# Side-chain swaps in a minibinder against ParE

Our target is the plasmid stabilization system protein ParE from Dyadobacter.

Target sequence: MEIEIRPVVISTLAIESLENIYTYGIETFSYSSATVFIEELYVRINQLSSDYLHHPICRFIPTKTGIYRNLQHGRYLVIYRVKPERIEVLNIIHSSRSPTKIRATRKIKI

Starting minibinder: MKIKVFAHFRTLTYYYYVYEDENGDFYAVRRPKNKPRLTDDEEIIKYIPENLREPIPLPDELVELFREARKTPRSLARAYIRFMQFAAQLEASQ

Computed backbone of the complex, before any changes:
Amino acid sequence: MEIEIRPVVISTLAIESLENIYTYGIETFSYSSATVFIEELYVRINQLSSDYLHHPICRFIPTKTGIYRNLQHGRYLVIYRVKPERIEVLNIIHSSRSPTKIRATRKIKI
Amino acid sequence: MKIKVFAHFRTLTYYYYVYEDENGDFYAVRRPKNKPRLTDDEEIIKYIPENLREPIPLPDELVELFREARKTPRSLARAYIRFMQFAAQLEASQ
């Protein structure tokens, strides 16, 4: 059994989300714990190059082909889509956000 | 010259170590993950060895982010995230 490696690209909006998440963690908890959290999150995002089928289809963005999936990390949801040529990380949002806001990630350009 | 650890983190393949000298210049190296992660600052500082060598070239924009990093939690987070993004791009080009 072979798993095709696909490059991971991260949207500008997802990068801004990472910065916001890390800032919040530093301000609310500690530099040390925030750094562990963000390091692990970033590693899991890059692991999508090989494990993009191991996470659930995103129930809030149903499509016939099921290309939208999500990876949960703590209270955050990494929304990505699977393309033949690459994995596109669209945004990272708090899991308490409304379905409407989650569905809006479909419009994000890479 | 005094060198101190500014940051370290991992990717899928490497451990990255960022150092700051007393002049505010920054240096980065990486260590393959088939070796143990160094987490103690004294060990990390000794890791700038002749056998690991060539420092990772840092773009001027990233160096400026590192210089601003300690001003606020947001500037620190921005510097760190942009370095992680740079490291991922570097690995993808190899």
């Amino acid at each position: 059994m072979e798993i095709e490696i696909r490059p991971v690209v991260i949207s500008t909006l997802a990068i801004e989300s990472l910065e916001n998440i890390y800032t919040y963690g530093i301000e609310t908890f500690s530099y040390s714990s925030a750094t562990v959290f963000i390091e692990e999150l970033y590693v899991r995002i890059n692991q999508l190059s090989s494990d993009y089928l191991h996470h659930p289809i995103c129930r809030f963005i149903p499509t016939k082909t099921g290309i939208y999936r999500n990876l949960q990390h703590g209270r955050y949801l990494v929304i990505y889509r699977v393309k033949p040529e690459r994995i596109e990380v669209l945004n990272i949002i708090h899991s308490s956000r409304s379905p409407t806001k989650i569905r809006a990630t479909r419009k994000i350009k890479i | 010259m005094k060198i101190k650890v500014f940051a370290h983190f991992r990717t899928l393949t490497y451990y990255y170590y960022v150092y700051e000298d007393e002049n505010g210049d920054f240096y980065a190296v990486r260590r393959p993950k088939n070796k143990p992660r160094l987490t103690d600052d004294e060990e990390i500082i000794k890791y700038i060895p002749e056998n690991l060598r060539e420092p990772i070239p840092l773009p001027d924009e990233l160096v400026e982010l590192f210089r601003e990093a300690r001003k606020t939690p947001r500037s620190l987070a921005r510097a760190y995230i942009r370095f992680m993004q740079f490291a991922a791009q570097l690995e993808a080009s190899q």

All structures and binding effects here are model predictions, so experiments might show something different.

## Step 1: R10K

We begin on the binder's first strand, where R10 lies against the target's E39 and V43, holding E39 with a salt bridge and a backbone hydrogen bond. The swap is to lysine.

The prediction is essentially unchanged, so the starting design remains our best so far, which we'll call the baseline. Lysine keeps the packing and the backbone bond while moving the salt bridge to the target's E40, apparently an even trade here.

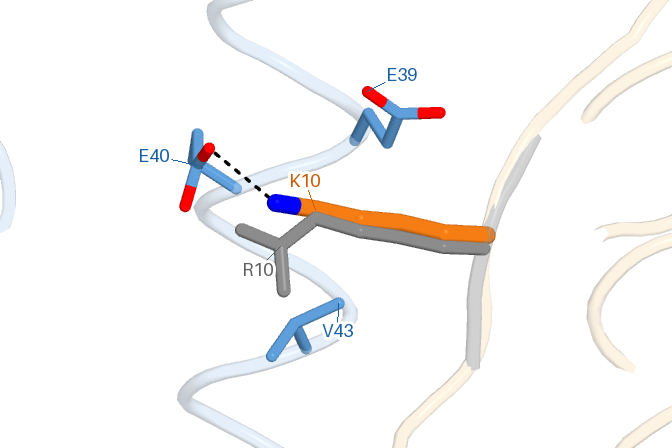
R10K beside the target's E39, E40 and V43, with the old side chain in gray, the new one in orange and target residues in blue. Dashes in these pictures mark polar contacts in a single prediction; the discussion ignores those that don't recur across predictions.

## Step 2: Q85P

On the binder's third helix, Q85 rests against the target's I15. We make it proline.

The calculation strongly disfavors this swap. Proline only grazes the target's I15 and Y42, and although the binder's Y80 and R82 pick up contacts, its R10 loses the backbone bond to the target's E39. Proline has no backbone amide hydrogen to donate, so it probably disturbs the helix.

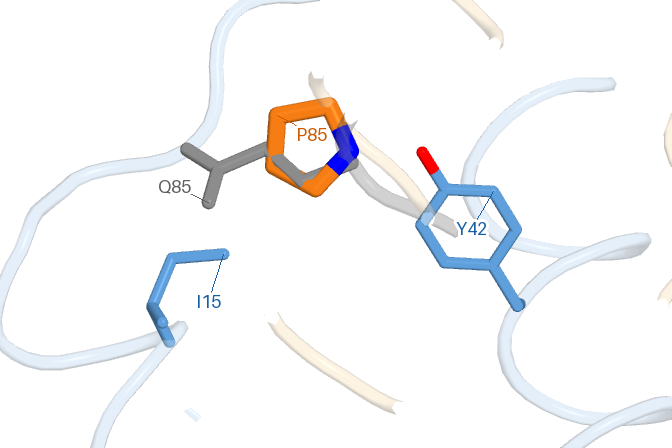
Q85P with the target's I15 and Y42.

## Step 3: R74D

Earlier in that helix, R74 forms a hydrogen bond with the target's N20. Aspartate shortens the side chain and reverses its charge.

This one comes out behind in the prediction. The bond is gone, and D74 just brushes the target's T23. Lost reach may explain it, as may a negative charge near the target's acidic E19 and E27.

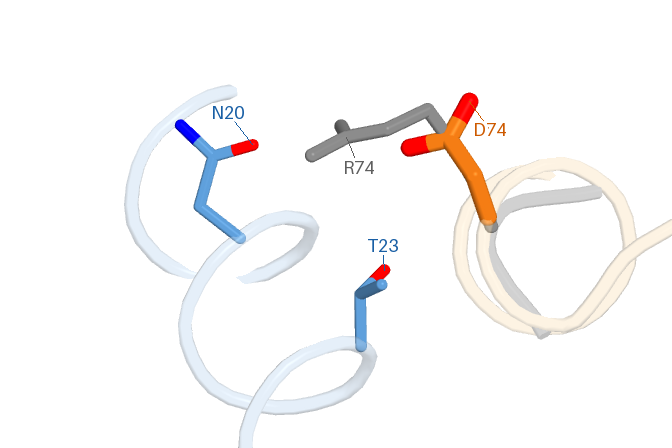
R74D with the target's N20 and T23.

## Step 4: M84L

Also on helix 3, M84 sits against the target's Y42. What happens with leucine?

The calculation sees little difference, and we keep methionine. Leucine still meets Y42, though the binder's R10 slips off the target's V43. Either hydrophobic side chain seems able to cover the aromatic ring.

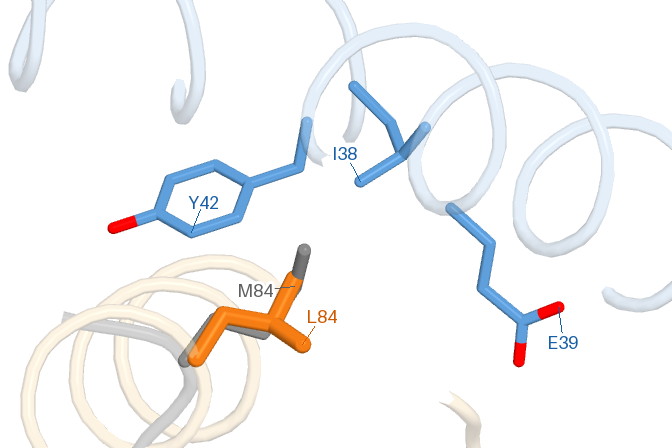
M84L with the target's I38, E39 and Y42.

## Step 5: Y80G

The binder's Y80 reaches from helix 3 to the target's Y22, T35 and I38. Glycine removes that side chain altogether.

The swap is favored by the calculation and enters the baseline. G80 hardly meets the target's Y22, but its neighbors adjust. The binder's F9 moves from the target's E39 to T35, its L76 gains I26, and its R10 leaves V43.

Glycine usually destabilizes a helix, so why the gain? Perhaps tyrosine crowds the interface and its removal lets the binder settle, though the contacts alone don't establish that.

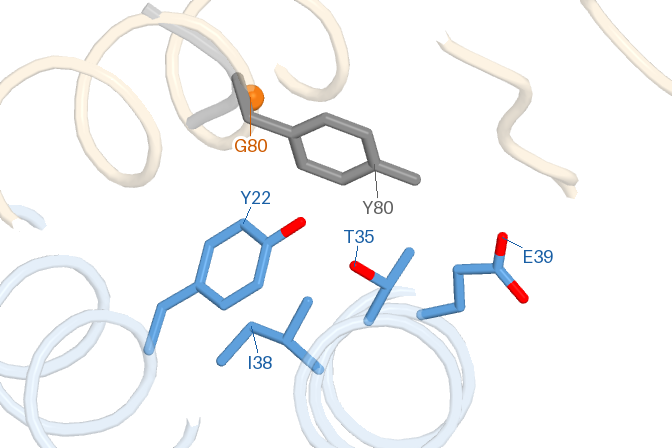
Y80G with the target's Y22, T35, I38 and E39.

## Step 6: Q85M

In this baseline, the binder's Q85 touches the target's I15 and Y42. We try methionine, similar in length but nonpolar.

Predicted binding holds about level, so glutamine stays. Methionine keeps both partners, while the binder's R10 and L12 add contact with the target's V43 and N46, respectively. Set beside proline, this suggests that suiting the helix matters more here than polarity.

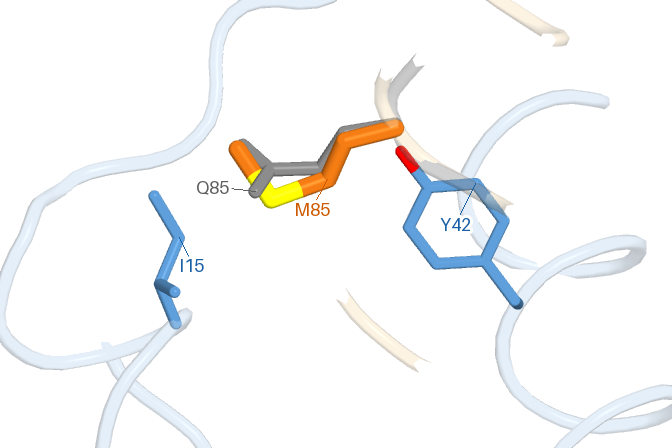
Q85M with the target's I15 and Y42.

## Step 7: A88V

Farther along helix 3, A88 makes only glancing contact with the target's Y42 and N46. Valine adds some bulk.

The two designs roughly tie in the prediction, and we retain alanine. Valine does pack against both residues, and the binder's M84 reaches the target's E39. The extra contact may be offset by valine's poorer fit to a helical backbone.

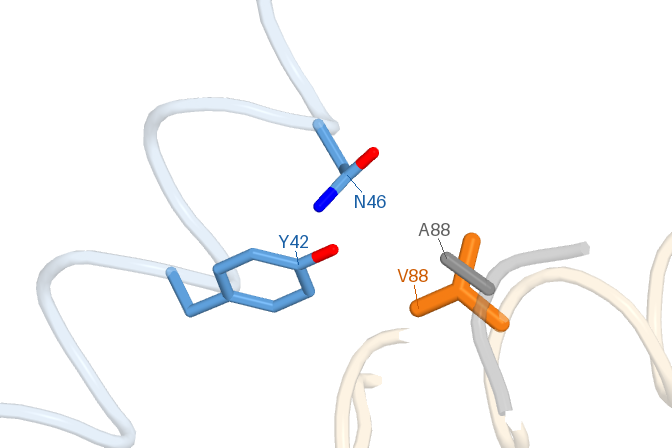
A88V with the target's Y42 and N46.

## Step 8: I81V

The binder's I81, on the same helix, nestles among the target's L18, E19, Y22 and I38. Valine trims it by one carbon.

We get no clear change in predicted binding, and isoleucine stays. V81 loses I38 but keeps the rest, while the binder's Q85 gains a hydrogen bond to the target's Y42. This largely hydrophobic patch seems to tolerate a little less filling.

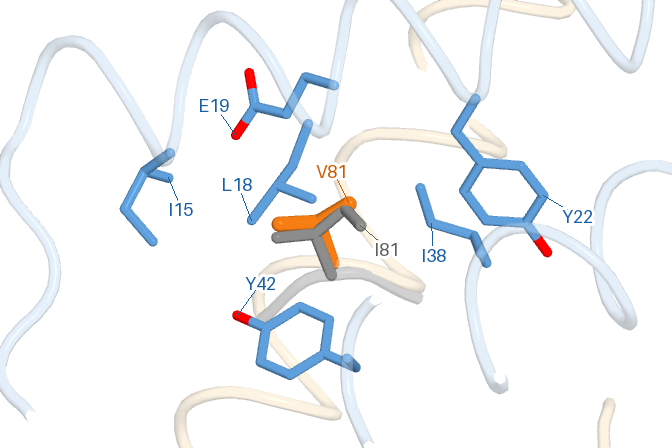
I81V with the target's I15, L18, E19, Y22, I38 and Y42.

## Step 9: A77F

One helical turn back, the binder's A77 lies against the target's Y22 and T23. We put in phenylalanine.

This is expected to hurt badly. The model cannot place the binder with confidence, so we have no reliable new contacts to read. Most likely the two helices approach too closely here to admit a ring.

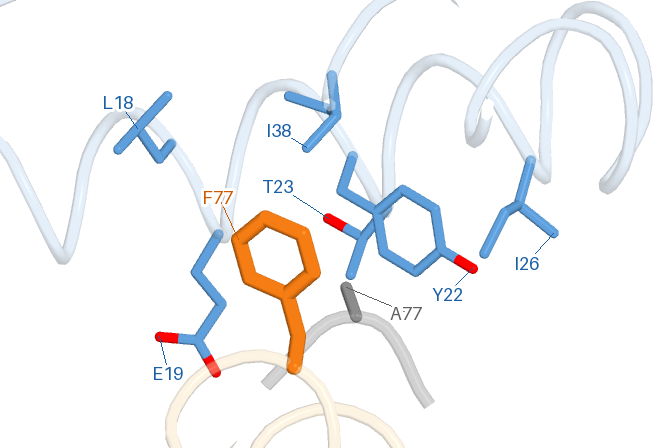
A77F with the target's L18, E19, Y22, T23, I26 and I38.

## Step 10: R10N

Back on strand 1, R10 now leans on the target's E39 and forms salt bridges with E39 and E40. Asparagine is shorter and uncharged.

The calculation is indifferent, leaving the baseline as it is. N10 lies against E39 and hydrogen-bonds to it, including through the backbone, while the binder's M84 also gains contact with that glutamate. Hydrogen bonding can apparently stand in for the salt bridges.

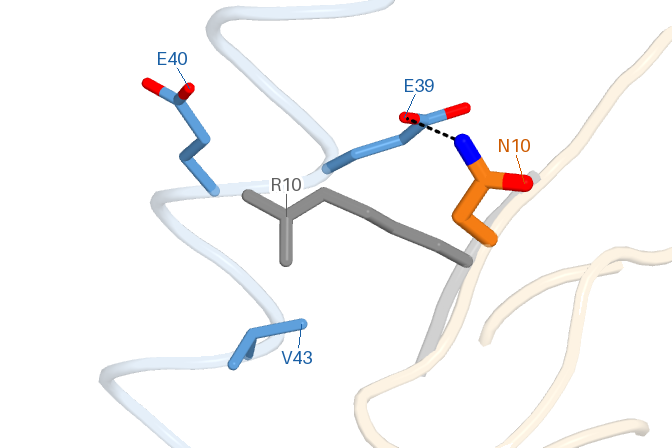
R10N with the target's E39, E40 and V43.

## Step 11: F9Q

Next door on the strand, F9 rests on the target's T35. We exchange its ring for glutamine's polar side chain.

The variant falls far behind in the prediction. Q9 only skims the target's Y22, Y31, T35 and E39. The ring probably supplies nonpolar packing that glutamine cannot, and it may also support the binder's own fold.

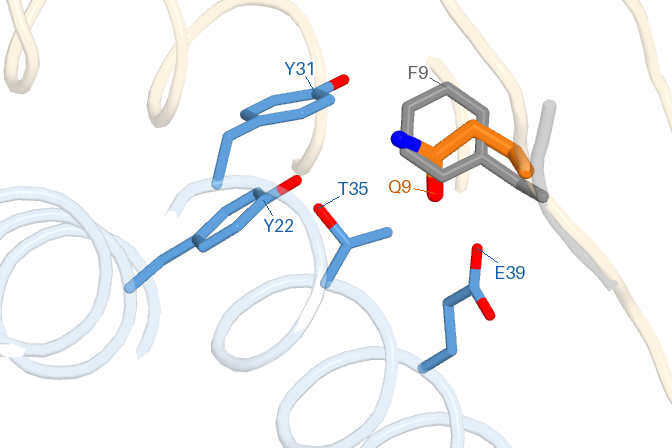
F9Q with the target's Y22, Y31, T35 and E39.

## Step 12: A77V

We return to the binder's A77, against the target's Y22 and T23, this time with valine.

It is heavily disfavored by the calculation, and again no trustworthy binding arrangement emerges. Valine is much smaller than phenylalanine, so the gap seems to have little room beyond alanine's methyl group.

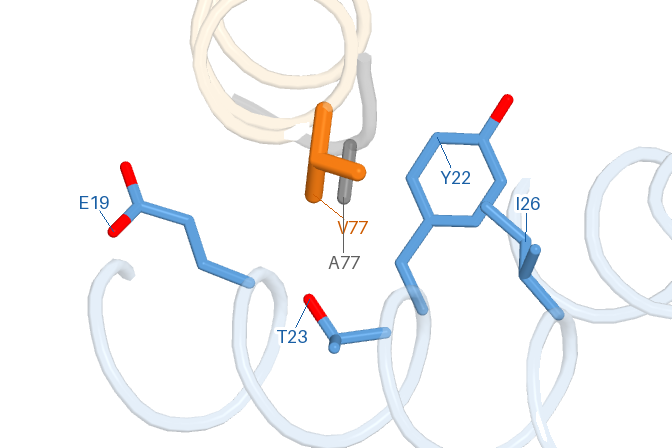
A77V with the target's E19, Y22, T23 and I26.

## Step 13: R10Q

The binder's R10 still pairs with the target's E39 and E40. Now we try glutamine, which is neutral but longer than asparagine.

The predicted result is a draw, and we don't carry it forward. Q10 hydrogen-bonds to E39 and lies against both E39 and the target's V43, while the binder's L12 picks up the target's N46. Once more, a neutral polar group seems adequate.

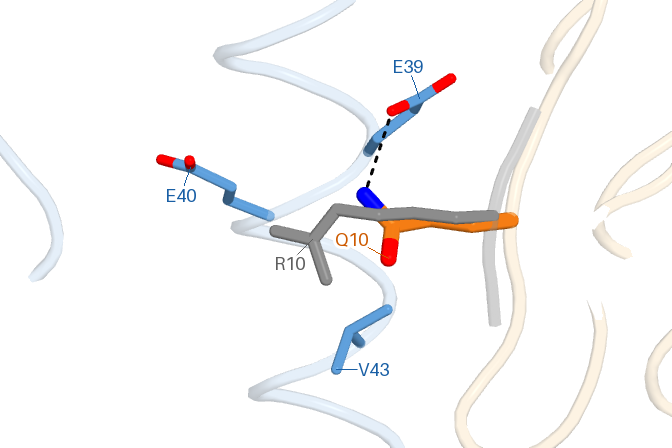
R10Q with the target's E39, E40 and V43.

## Step 14: R10K

We repeat the lysine swap, now with glycine at binder position 80. The outgoing arginine touches the target's E39 and has salt bridges to E39 and E40.

Lysine comes out ahead in the prediction and joins the baseline. It keeps the E40 salt bridge, restores the backbone bond to E39, and packs along the target's E39, E40 and V43. The binder's M84 reaches E39 too.

Why the difference from step 1? There, arginine already had the backbone bond and the V43 contact, so lysine had less to recover. Asparagine and glutamine each recover only one of these, and neither forms a salt bridge. The combination is plausibly what counts.

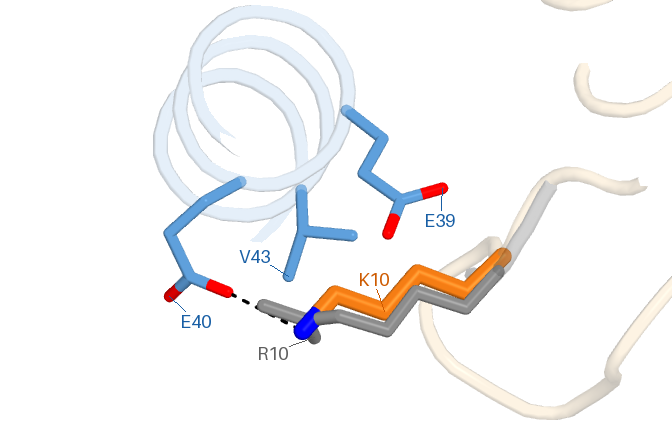
R10K with the target's E39, E40 and V43.

## Step 15: A88S

The binder's A88 remains at the fringe of the target's Y42 and N46. Serine gives it a hydroxyl group.

This is expected to make little difference, so alanine stays. S88 forms a hydrogen bond with N46, but such a bond at the edge of an interface may simply replace one with water.

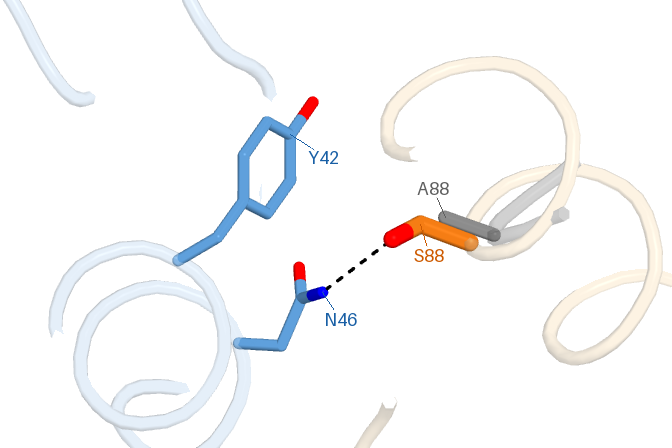
A88S with the target's Y42 and N46.

## Step 16: A77Y

At the binder's A77, facing the target's Y22 and T23, we try tyrosine, a ring with a polar tip.

The calculation disfavors it by a wide margin and finds no dependable placement for the binder. As with phenylalanine and valine, excess bulk is the likely cause.

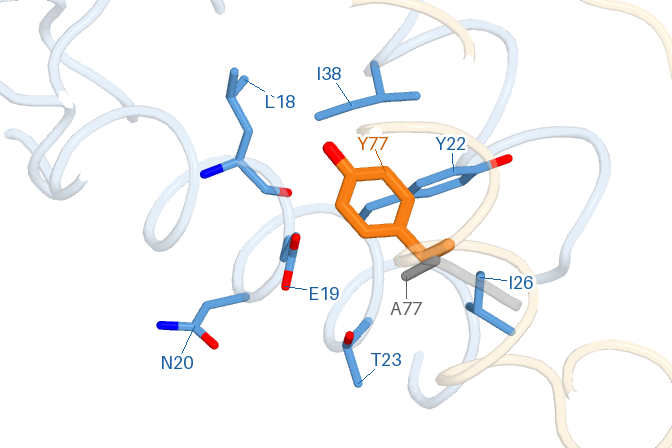
A77Y laid onto the earlier design's pose, with the target's L18, E19, N20, Y22, T23, I26 and I38.

## What ParE wants from a binder

Our best design carries R10K/Y80G. It comes out far ahead of the start in the prediction, with a confidently modelled interface.

Final minibinder: MKIKVFAHFKTLTYYYYVYEDENGDFYAVRRPKNKPRLTDDEEIIKYIPENLREPIPLPDELVELFREARKTPRSLARAGIRFMQFAAQLEASQ

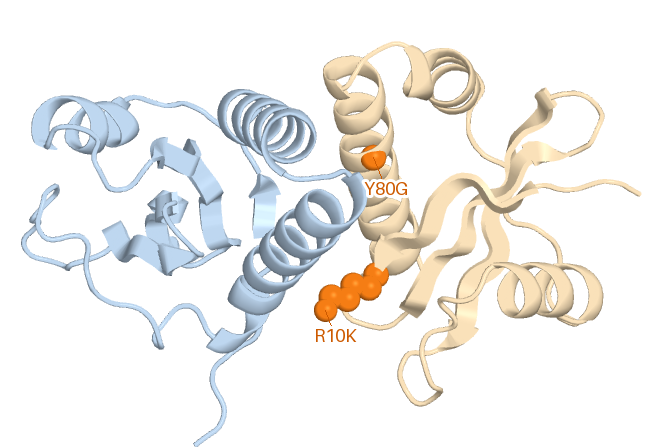
The whole final complex, with the target in pale blue, the binder in pale orange and the changed side chains as orange spheres.

The predictions favor a binder that lays an unbroken helix closely against ParE's helices. That means alanine at binder position 77, opposite the target's Y22 and T23, and glycine over tyrosine at 80. Alongside, they accept hydrophobic side chains: isoleucine or valine at 81 for the patch around the target's L18 and Y22, and methionine or leucine at 84 for Y42. Binder position 85 takes glutamine or methionine, while 88 is indifferent among the small residues tried.

On the binder's strand, the calculation prefers phenylalanine at 9 and, once 80 is glycine, lysine at 10 beside the target's E39 and E40. It also prefers arginine to aspartate at 74, near the target's N20. The binder's L12, P73 and L76 add packing, and its R37 and R78 form salt bridges with the target's E39 and E19, respectively, though none of these is tested by a swap.

The changes expected to hurt, and so the ones to avoid, are added bulk at 77, proline at 85, glutamine in place of the ring at 9, and aspartate at 74.